Side-chain replacements in a nanobody against an Aquilegia coerulea Bet v I-like protein

A glutamate on a helix of the target, surrounded by polar and aromatic binder side chains, was the most distinctive residue of this site. The target was a Bet v I/Major latex protein domain-containing protein from Aquilegia coerulea, and the binder was a 122-residue nanobody, numbered sequentially rather than by an antibody scheme. All structures and binding changes were computed by a model, not measured.

Target sequence: MAEQQKWHGKLSAKLTSSTVDQIWPLLADFCNVHKWVPTVECEHVQGSPDPGQPGCIRHIFGPPEEDNTERPAMSIYERLLTIDPVERCLIYEVTKSNMGFKTYVATVKVLRGDNDNPNGCVIDWSYVCDPIKCWKSEDLFSMISAILDSMTKTMGEATKR

Starting nanobody: QVQLVESGGGSVQPGGSLRLSCVVSGYTDDNPTVGWFRQVPGKGLEWVSGISRKFGSTYYADSVKGRFTISQDNAKNTVYLQMNSLKPEDTAMYYCAAHEFDLAKFELYEYWGKGTQVTVSS

The two are predicted to dock like this:
């Protein structure tokens, strides 16, 4: 039986020169994630709650190029479930996609740096999901790792003094 | 071109230990994930463990949690799999693989080593 085969992942990315107060607002701007992952587009879904409020939905899609295939561009809809500016934590889920997601819930937190990283912060990204058809768990881990790498690079450059 | 070379396989008695090494060269991205997979003849490929090179985050298949430890030494471009408390069912060809996800093309690229044999038997 495969009922216990949920996939779990957690990645922690250290930023050495950007504080929690600099990074959290960028992540909290839920419907503008394309600023930090510039290879995709992102739009607020009309009819969902206002951007940044629980229940709002972002549509992430692209890349817009047709160089690779006759296949449609990636398309994924994500609903903000909770957002807590005191704990600097948000939780979101995938509600619709052309990538085979059934369930996917992610928790993204921004944590203060410790003694080894006093001028920085850490982004913790964890997720739980059902297996995605035709994927391995490593494929999802690798995709999330690439996304987090893009975010830390672009946010770090944008918040450097 | 990314190339992966495994070593450290061999024969060991049940309960024994082995350490596999995977030397990664020719990488084009500084944040690939590197994983260990295994294959028993007549069975499909089974994922064992993975590590994010940049972030150091690790994860494991349930069948090896607590017995296997994945680690890396980035100065040597090497990923290790420490295998303790080995069982006969761990007998397999072990492969290391690197995965790079290209966000610009939204594509996954896989690179595979040739494998190293692990045999656990009396």
């Amino acid at each position: 039986m495969a009922e216990q085969q949920k996939w779990h992942g957690k990645l922690s990315a250290k930023l050495t020169s950007s504080t929690v107060d600099q990074i959290w607002p960028l992540l909290a701007d839920f419907c503008n994630v394309h600023k930090w992952v510039p290879t995709v587009e992102c739009e607020h879904v009309q009819g969902s709650p206002d951007p940044g409020q629980p229940g709002c939905i972002r549509h992430i899609f692209g890349p817009p190029e047709e160089d690779n295939t006759e296949r449609p561009a990636m398309s994924i809809y994500e609903r903000l479930l909770t957002i807590d500016p005191v704990e600097r934590c948000l939780i979101y889920e995938v509600t619709k996609s052309n990538m085979g997601f059934k369930t996917y819930v992610a928790t993204v937190k921004v944590l203060r740096g410790d003694n080894d990283n006093p001028n920085g912060c850490v982004i913790d990204w964890s997720y739980v999901c059902d297996p995605i058809k035709c994927w391995k768990s490593e494929d999802l881990f690798s995709m999330i790792s690439a996304i987090l790498d893009s975010m830390t690079k672009t946010m770090g450059e944008a918040t450097k003094r | 071109q990314v190339q992966l070379v495994e070593s450290g396989g061999g024969s060991v008695q049940p309960g024994g230990s082995l350490r596999l090494s995977c030397v990664v060269s020719g990488y084009t991205d500084d944040n690939p994930t590197v994983g260990w997979f295994r294959q028993v003849p007549g069975k499909g490929l089974e994922w064992v463990s993975g590590i994010s090179r940049k972030f150091g985050s690790t994860y494991y298949a349930d069948s090896v949690k607590g017995r296997f430890t994945i680690s890396q030494d980035n100065a040597k471009n090497t990923v290790y799999l420490q295998m303790n408390s080995l069982k006969p069912e761990d007998t397999a060809m072990y492969y290391c693989a690197a995965h790079e996800f290209d966000l610009a093309k939204f594509e996954l690229y896989e690179y595979w080593g040739k494998g190293t044999q692990v045999t656990v038997s009396s």

The glutamate, E138, accepted hydrogen bonds from binder T33 and W47. The same helix continued through F141, S142, M143 and S145 to D149. The binder's CDR2 lay between this helix and the strand carrying target L11, while CDR3 covered a largely hydrophobic patch around target M143. Each design was made from the running best and compared with it.

The first design, S57T+Y59T, changed CDR2, where S57 had rested against target L11 and Y59 against target F141. Predicted binding was essentially unchanged, and the pair was not kept. T57 touched target K10, L11 and F141 and hydrogen-bonded to the S12 backbone, while T59 still met F141. Small hydroxyl-bearing side chains apparently sufficed in this combination.

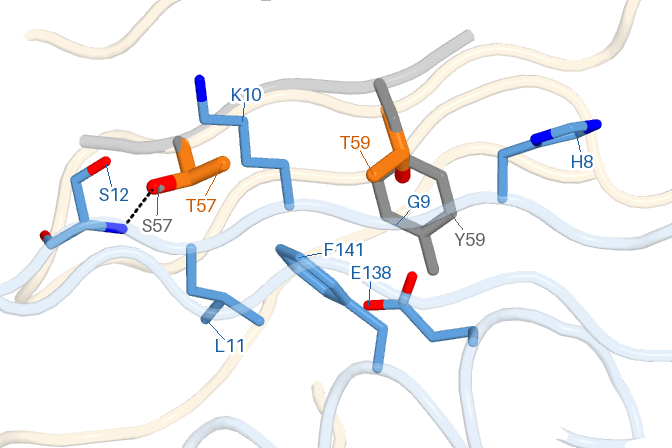
S57T+Y59T near target K10, L11, S12 and F141, with old side chains in gray, new ones in orange and target residues in blue. The close-ups each come from a single predicted structure, whose polar contacts are dashed; the text counts only contacts that most of the models share.

F101W replaced a CDR3 phenylalanine that had lain against target M143 and A146. It was predicted to boost binding greatly and became the running best. W101 contacted target W135, S142 and M143 and formed hydrogen bonds with S142 and the D139 backbone. The indole probably helped by pairing a broader aromatic face with an NH donor, which phenylalanine lacks.

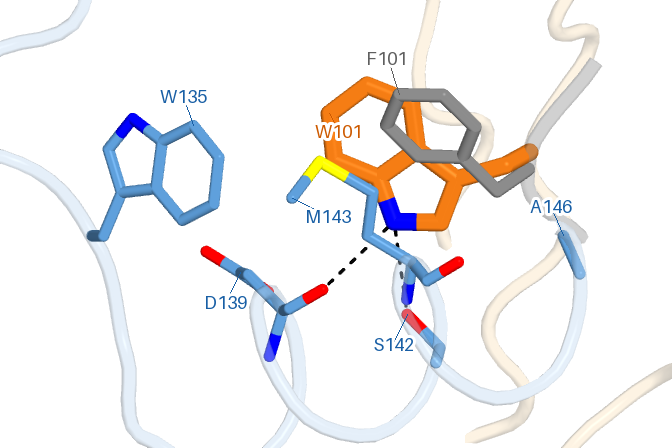
F101W with target W135, D139, S142, M143 and A146.

W101V+L103Q altered that tryptophan together with L103, which had touched target T39, A146 and I147. The design came out far behind in the prediction, and no reliable bound arrangement emerged. Shrinking one hydrophobic side chain and making another polar plausibly undermined the grip of CDR3, although their effects could not be separated.

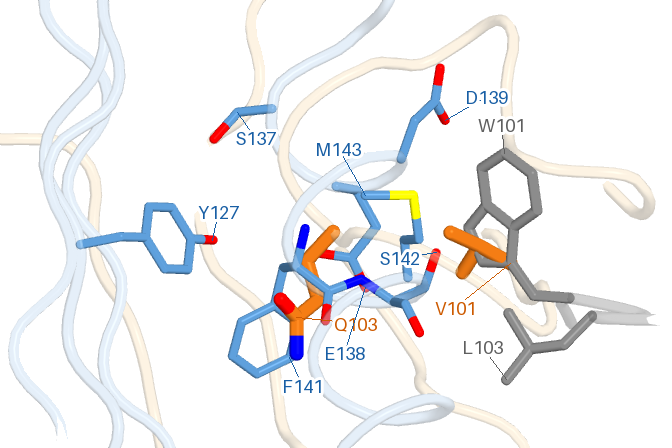
W101V+L103Q laid onto the earlier design's pose, with target D139, F141, S142 and M143.

In G35P, the residue replaced was a CDR1 glycine that only grazed target E138. This nanobody was expected to be a much weaker binder. P35 pressed against E138, and binder L103 gained a backbone hydrogen bond with target T39. These contacts did not explain the loss; proline may have strained the local backbone or crowded the glutamate.

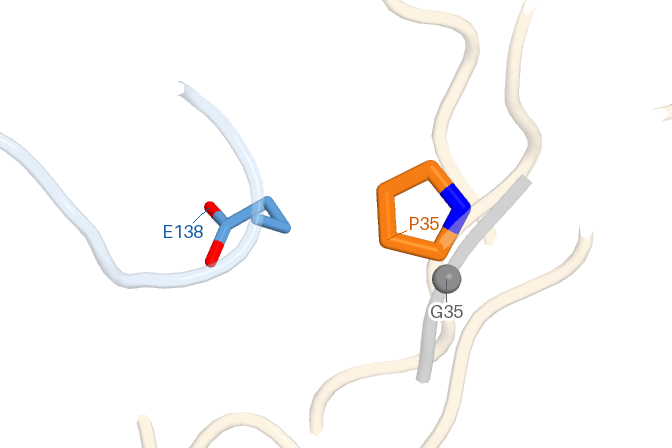
G35P beside target E138.

T33V exchanged a hydroxyl for a methyl group in CDR1, where the threonine had hydrogen-bonded to target E138 and touched F141 and S142. The prediction was about level with the running best, which stayed in place. V33 touched the same residues without the hydrogen bond. Binder D62 gained a hydrogen bond to target Q5, and binder W47 lost contact with target S137. Shape seemed to matter more here than the hydroxyl.

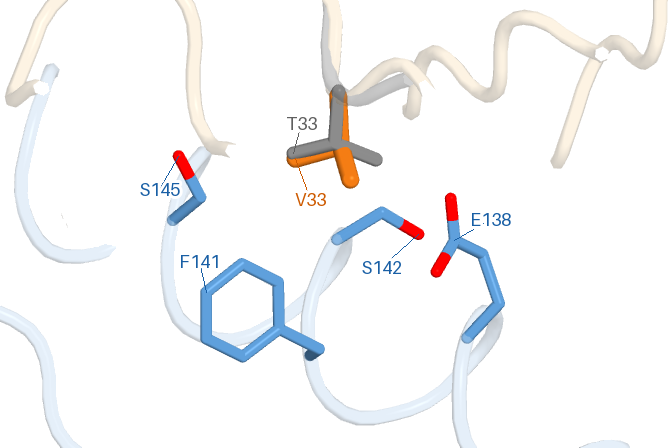
T33V with target E138, F141, S142 and S145.

T33V+W101F combined that valine with reversal of the tryptophan, which had been anchored at target W135, D139, S142 and M143. It was predicted to bind far worse. F101 returned to M143 and A146 without hydrogen bonds, and V33 met F141 and S142 but not E138. Since T33V alone had been neutral, losing the indole was the likely cause.

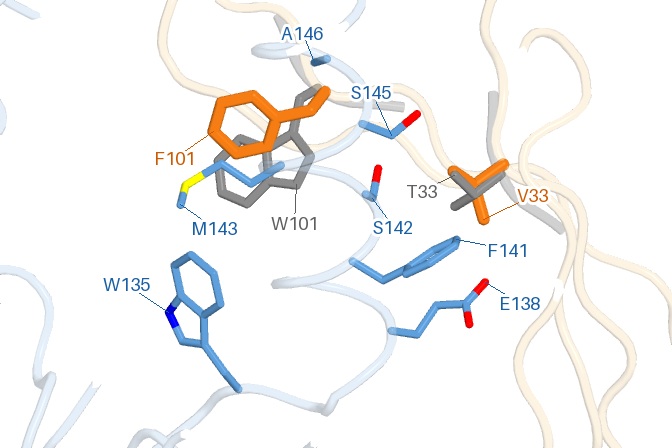
T33V+W101F with target W135, E138, F141, S142, M143 and A146.

T33I put isoleucine in place of the threonine next to target E138, F141 and S142. The replacement was predicted to diminish binding sharply. I33 kept those neighbors and reached target S145, while binder S52 lost both its contact with F141 and its hydrogen bond to S145. Binder H99 gained a hydrogen bond to E138. Given that valine was tolerated, the extra carbon probably overfilled a tight space.

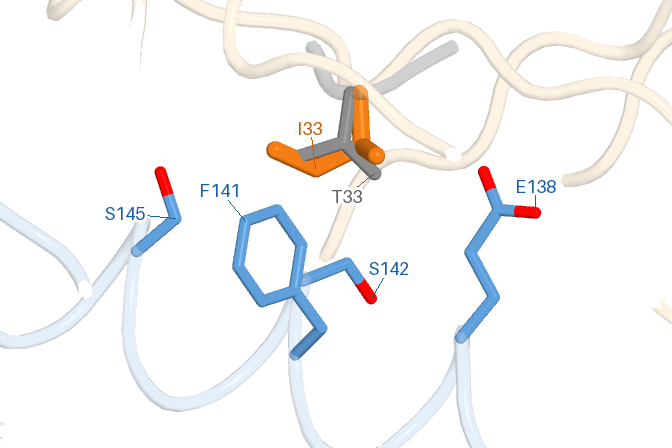
T33I with target E138, F141, S142 and S145.

S57K replaced a serine that, in the running best, touched target L11 and hydrogen-bonded to the S12 backbone. A much weaker binder was expected, and the model could not place it on the target with confidence. Lysine may have been too long for this spot, and its charge would have sat near target K10.

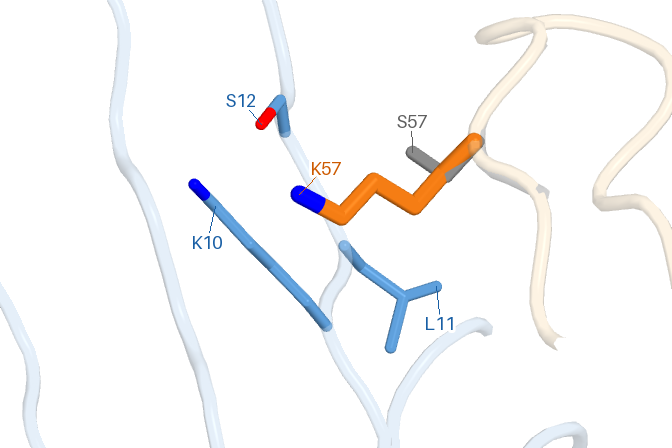
S57K laid onto the earlier design's pose, with target K10, L11 and S12.

N31I+K105P involved CDR1 and CDR3. N31 had hydrogen-bonded to the side chain and backbone of target S145 and touched D149, whereas K105 had no consistent partner. The pair fell far behind in the prediction, again without a dependable complex. Isoleucine could not supply the asparagine's hydrogen bonds, and proline may have reshaped CDR3; either could have been responsible.

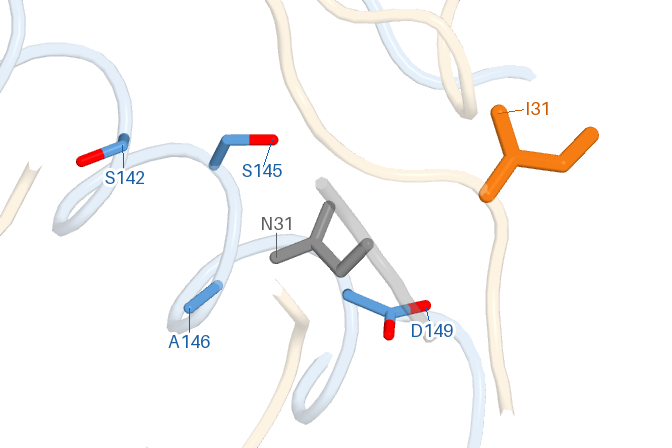
N31I laid onto the earlier design's pose, with target S142, S145, A146 and D149.

S57W placed tryptophan where the serine had met target L11 and the S12 backbone. This design was predicted to bind much worse, and its position on the target remained uncertain. Because a charged and an aromatic side chain had fared alike, while threonine had been accommodated in the first design, limited room was the simplest explanation.

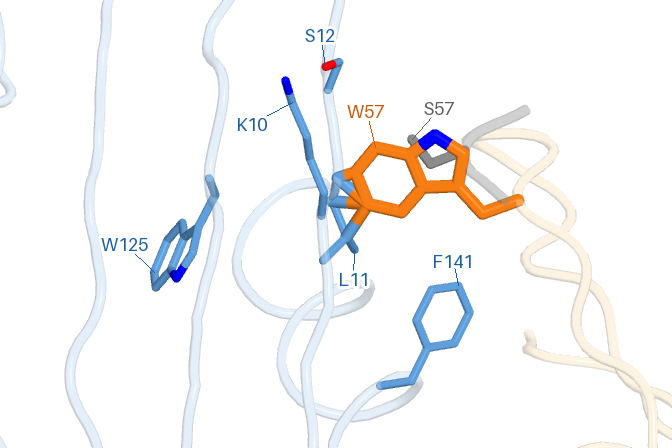
S57W with target K10, L11, S12, W125 and F141.

Y59D+L103R introduced charges at Y59, which had leaned on target F141, and L103, which had covered target T39, A146 and I147. Together they were predicted to diminish binding severely. D59 only brushed target H8, G9, K10 and F141. R103 left the leucine's patch to form a salt bridge with target D149, close to the like-charged K153. The new ion pair apparently did not repay the lost hydrophobic contacts, though neither replacement was tested alone.

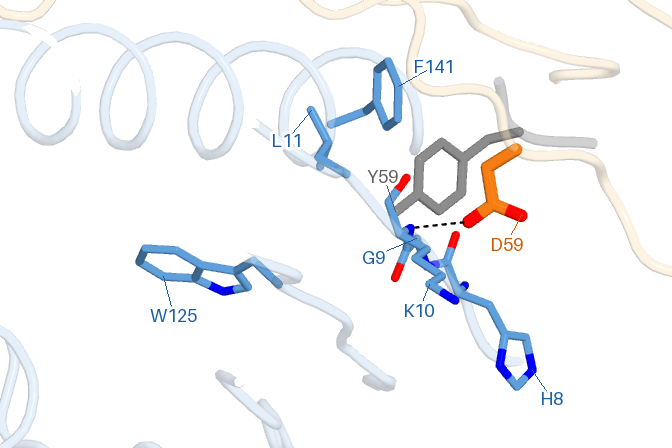
Y59D with target H8, G9, K10, L11 and F141.

S57G+Y59F removed the serine side chain beside target L11 and the hydroxyl of the tyrosine on target F141. The design was expected to be a weaker binder. G57 made only glancing contact with target K10 and F141, losing L11 and the hydrogen bond to S12, while F59 lay against target S137, E138 and F141. With the aromatic contact preserved, the looser hold on the strand was a plausible but unproven cause.

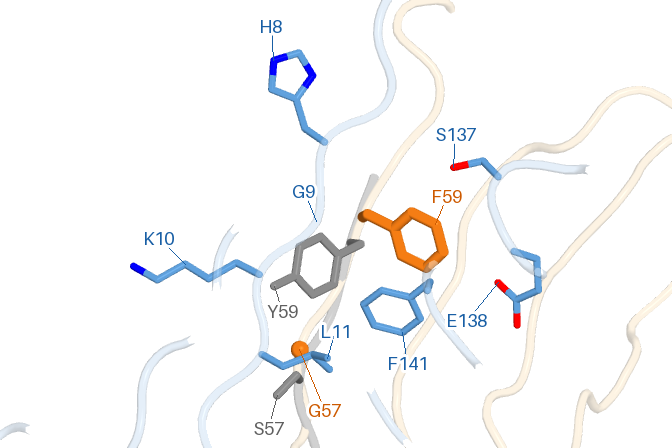
S57G+Y59F with target K10, L11, S137, E138 and F141.

V34G+Y59H changed V34, which scarcely reached target E138, and the tyrosine on target F141. It came out ahead in the prediction and became the running best, carrying both replacements forward with W101. G34 remained marginal to the interface, whereas H59 kept the F141 contact and added a hydrogen bond to E138. A compact polar ring plausibly suited both neighbors, but an indirect contribution from glycine could not be excluded.

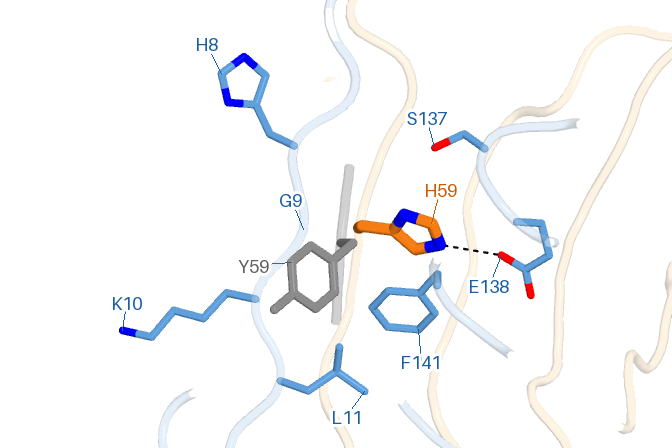
Y59H with target K10, L11, S137, E138 and F141.

F55Q replaced a CDR2 phenylalanine spanning target A13, S145, L148 and D149. The nanobody was predicted to bind worse. Q55 touched target S12, A13 and S145 and hydrogen-bonded to S145, but no longer reached L148 or D149. Binder K54 lost its salt bridge to D149 and binder S52 its hydrogen bond to S145, although binder E107 paired with target R71. The new polar contacts seemed a poor substitute for a ring bridging strand and helix.

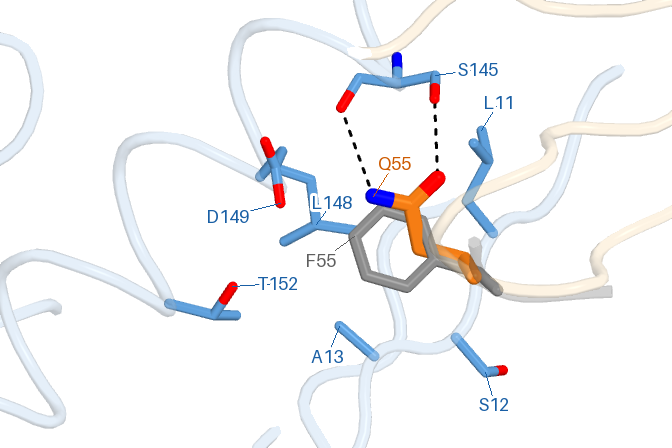
F55Q with target S12, A13, S145, L148 and D149.

T33V+H59Y replaced two residues that each hydrogen-bonded to target E138 and touched F141. The combination came out far behind in the prediction. V33 still contacted E138, F141 and S142, and Y59 contacted F141, but neither hydrogen-bonded to the glutamate. The earlier neutrality of T33V pointed toward the histidine as the more important loss, although valine might have been less well tolerated beside G34.

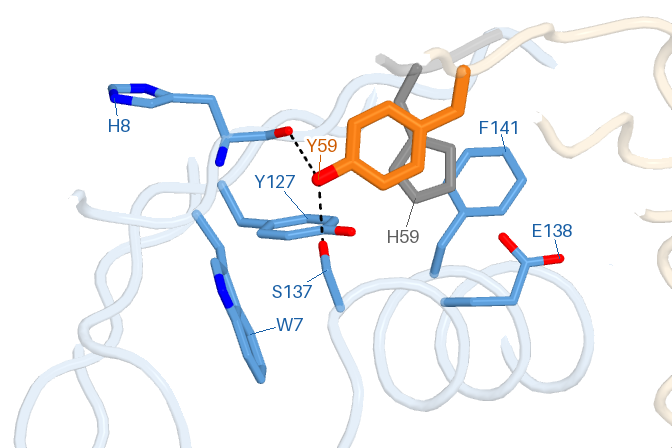
H59Y with target H8, S137, E138 and F141.

The best design overall was V34G+Y59H+F101W, which was predicted to bind far better than the starting nanobody, with a confidently modelled interface.

Final nanobody: QVQLVESGGGSVQPGGSLRLSCVVSGYTDDNPTGGWFRQVPGKGLEWVSGISRKFGSTHYADSVKGRFTISQDNAKNTVYLQMNSLKPEDTAMYYCAAHEWDLAKFELYEYWGKGTQVTVSS

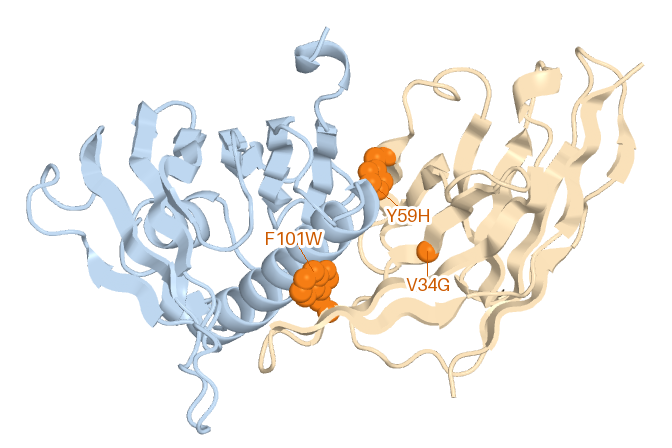
The whole final complex, with the target in pale blue, the binder in pale orange and side chains differing from the start as orange spheres.

Taken together, the predictions favored a binder that combined hydrophobic cover of the target helix with well-placed hydrogen bonds. The clearest preference was for tryptophan at binder position 101, against target W135 and M143 and bonded to D139 and S142. Around target E138 and F141, they favored histidine at 59, seen only alongside G34, and a side chain no larger than threonine or valine at 33, with W47 also bonding to the glutamate. Position 57 suited a small hydroxyl-bearing residue by the L11 strand, and position 55 suited phenylalanine between A13 and L148. Leucine at 103 and asparagine at 31 appeared worth retaining, though each was changed only in a pair. The predictions argued against bulk at 33 or 57, proline at 35, and trading hydrophobic contacts for polar or charged ones, even when a new hydrogen bond or salt bridge resulted.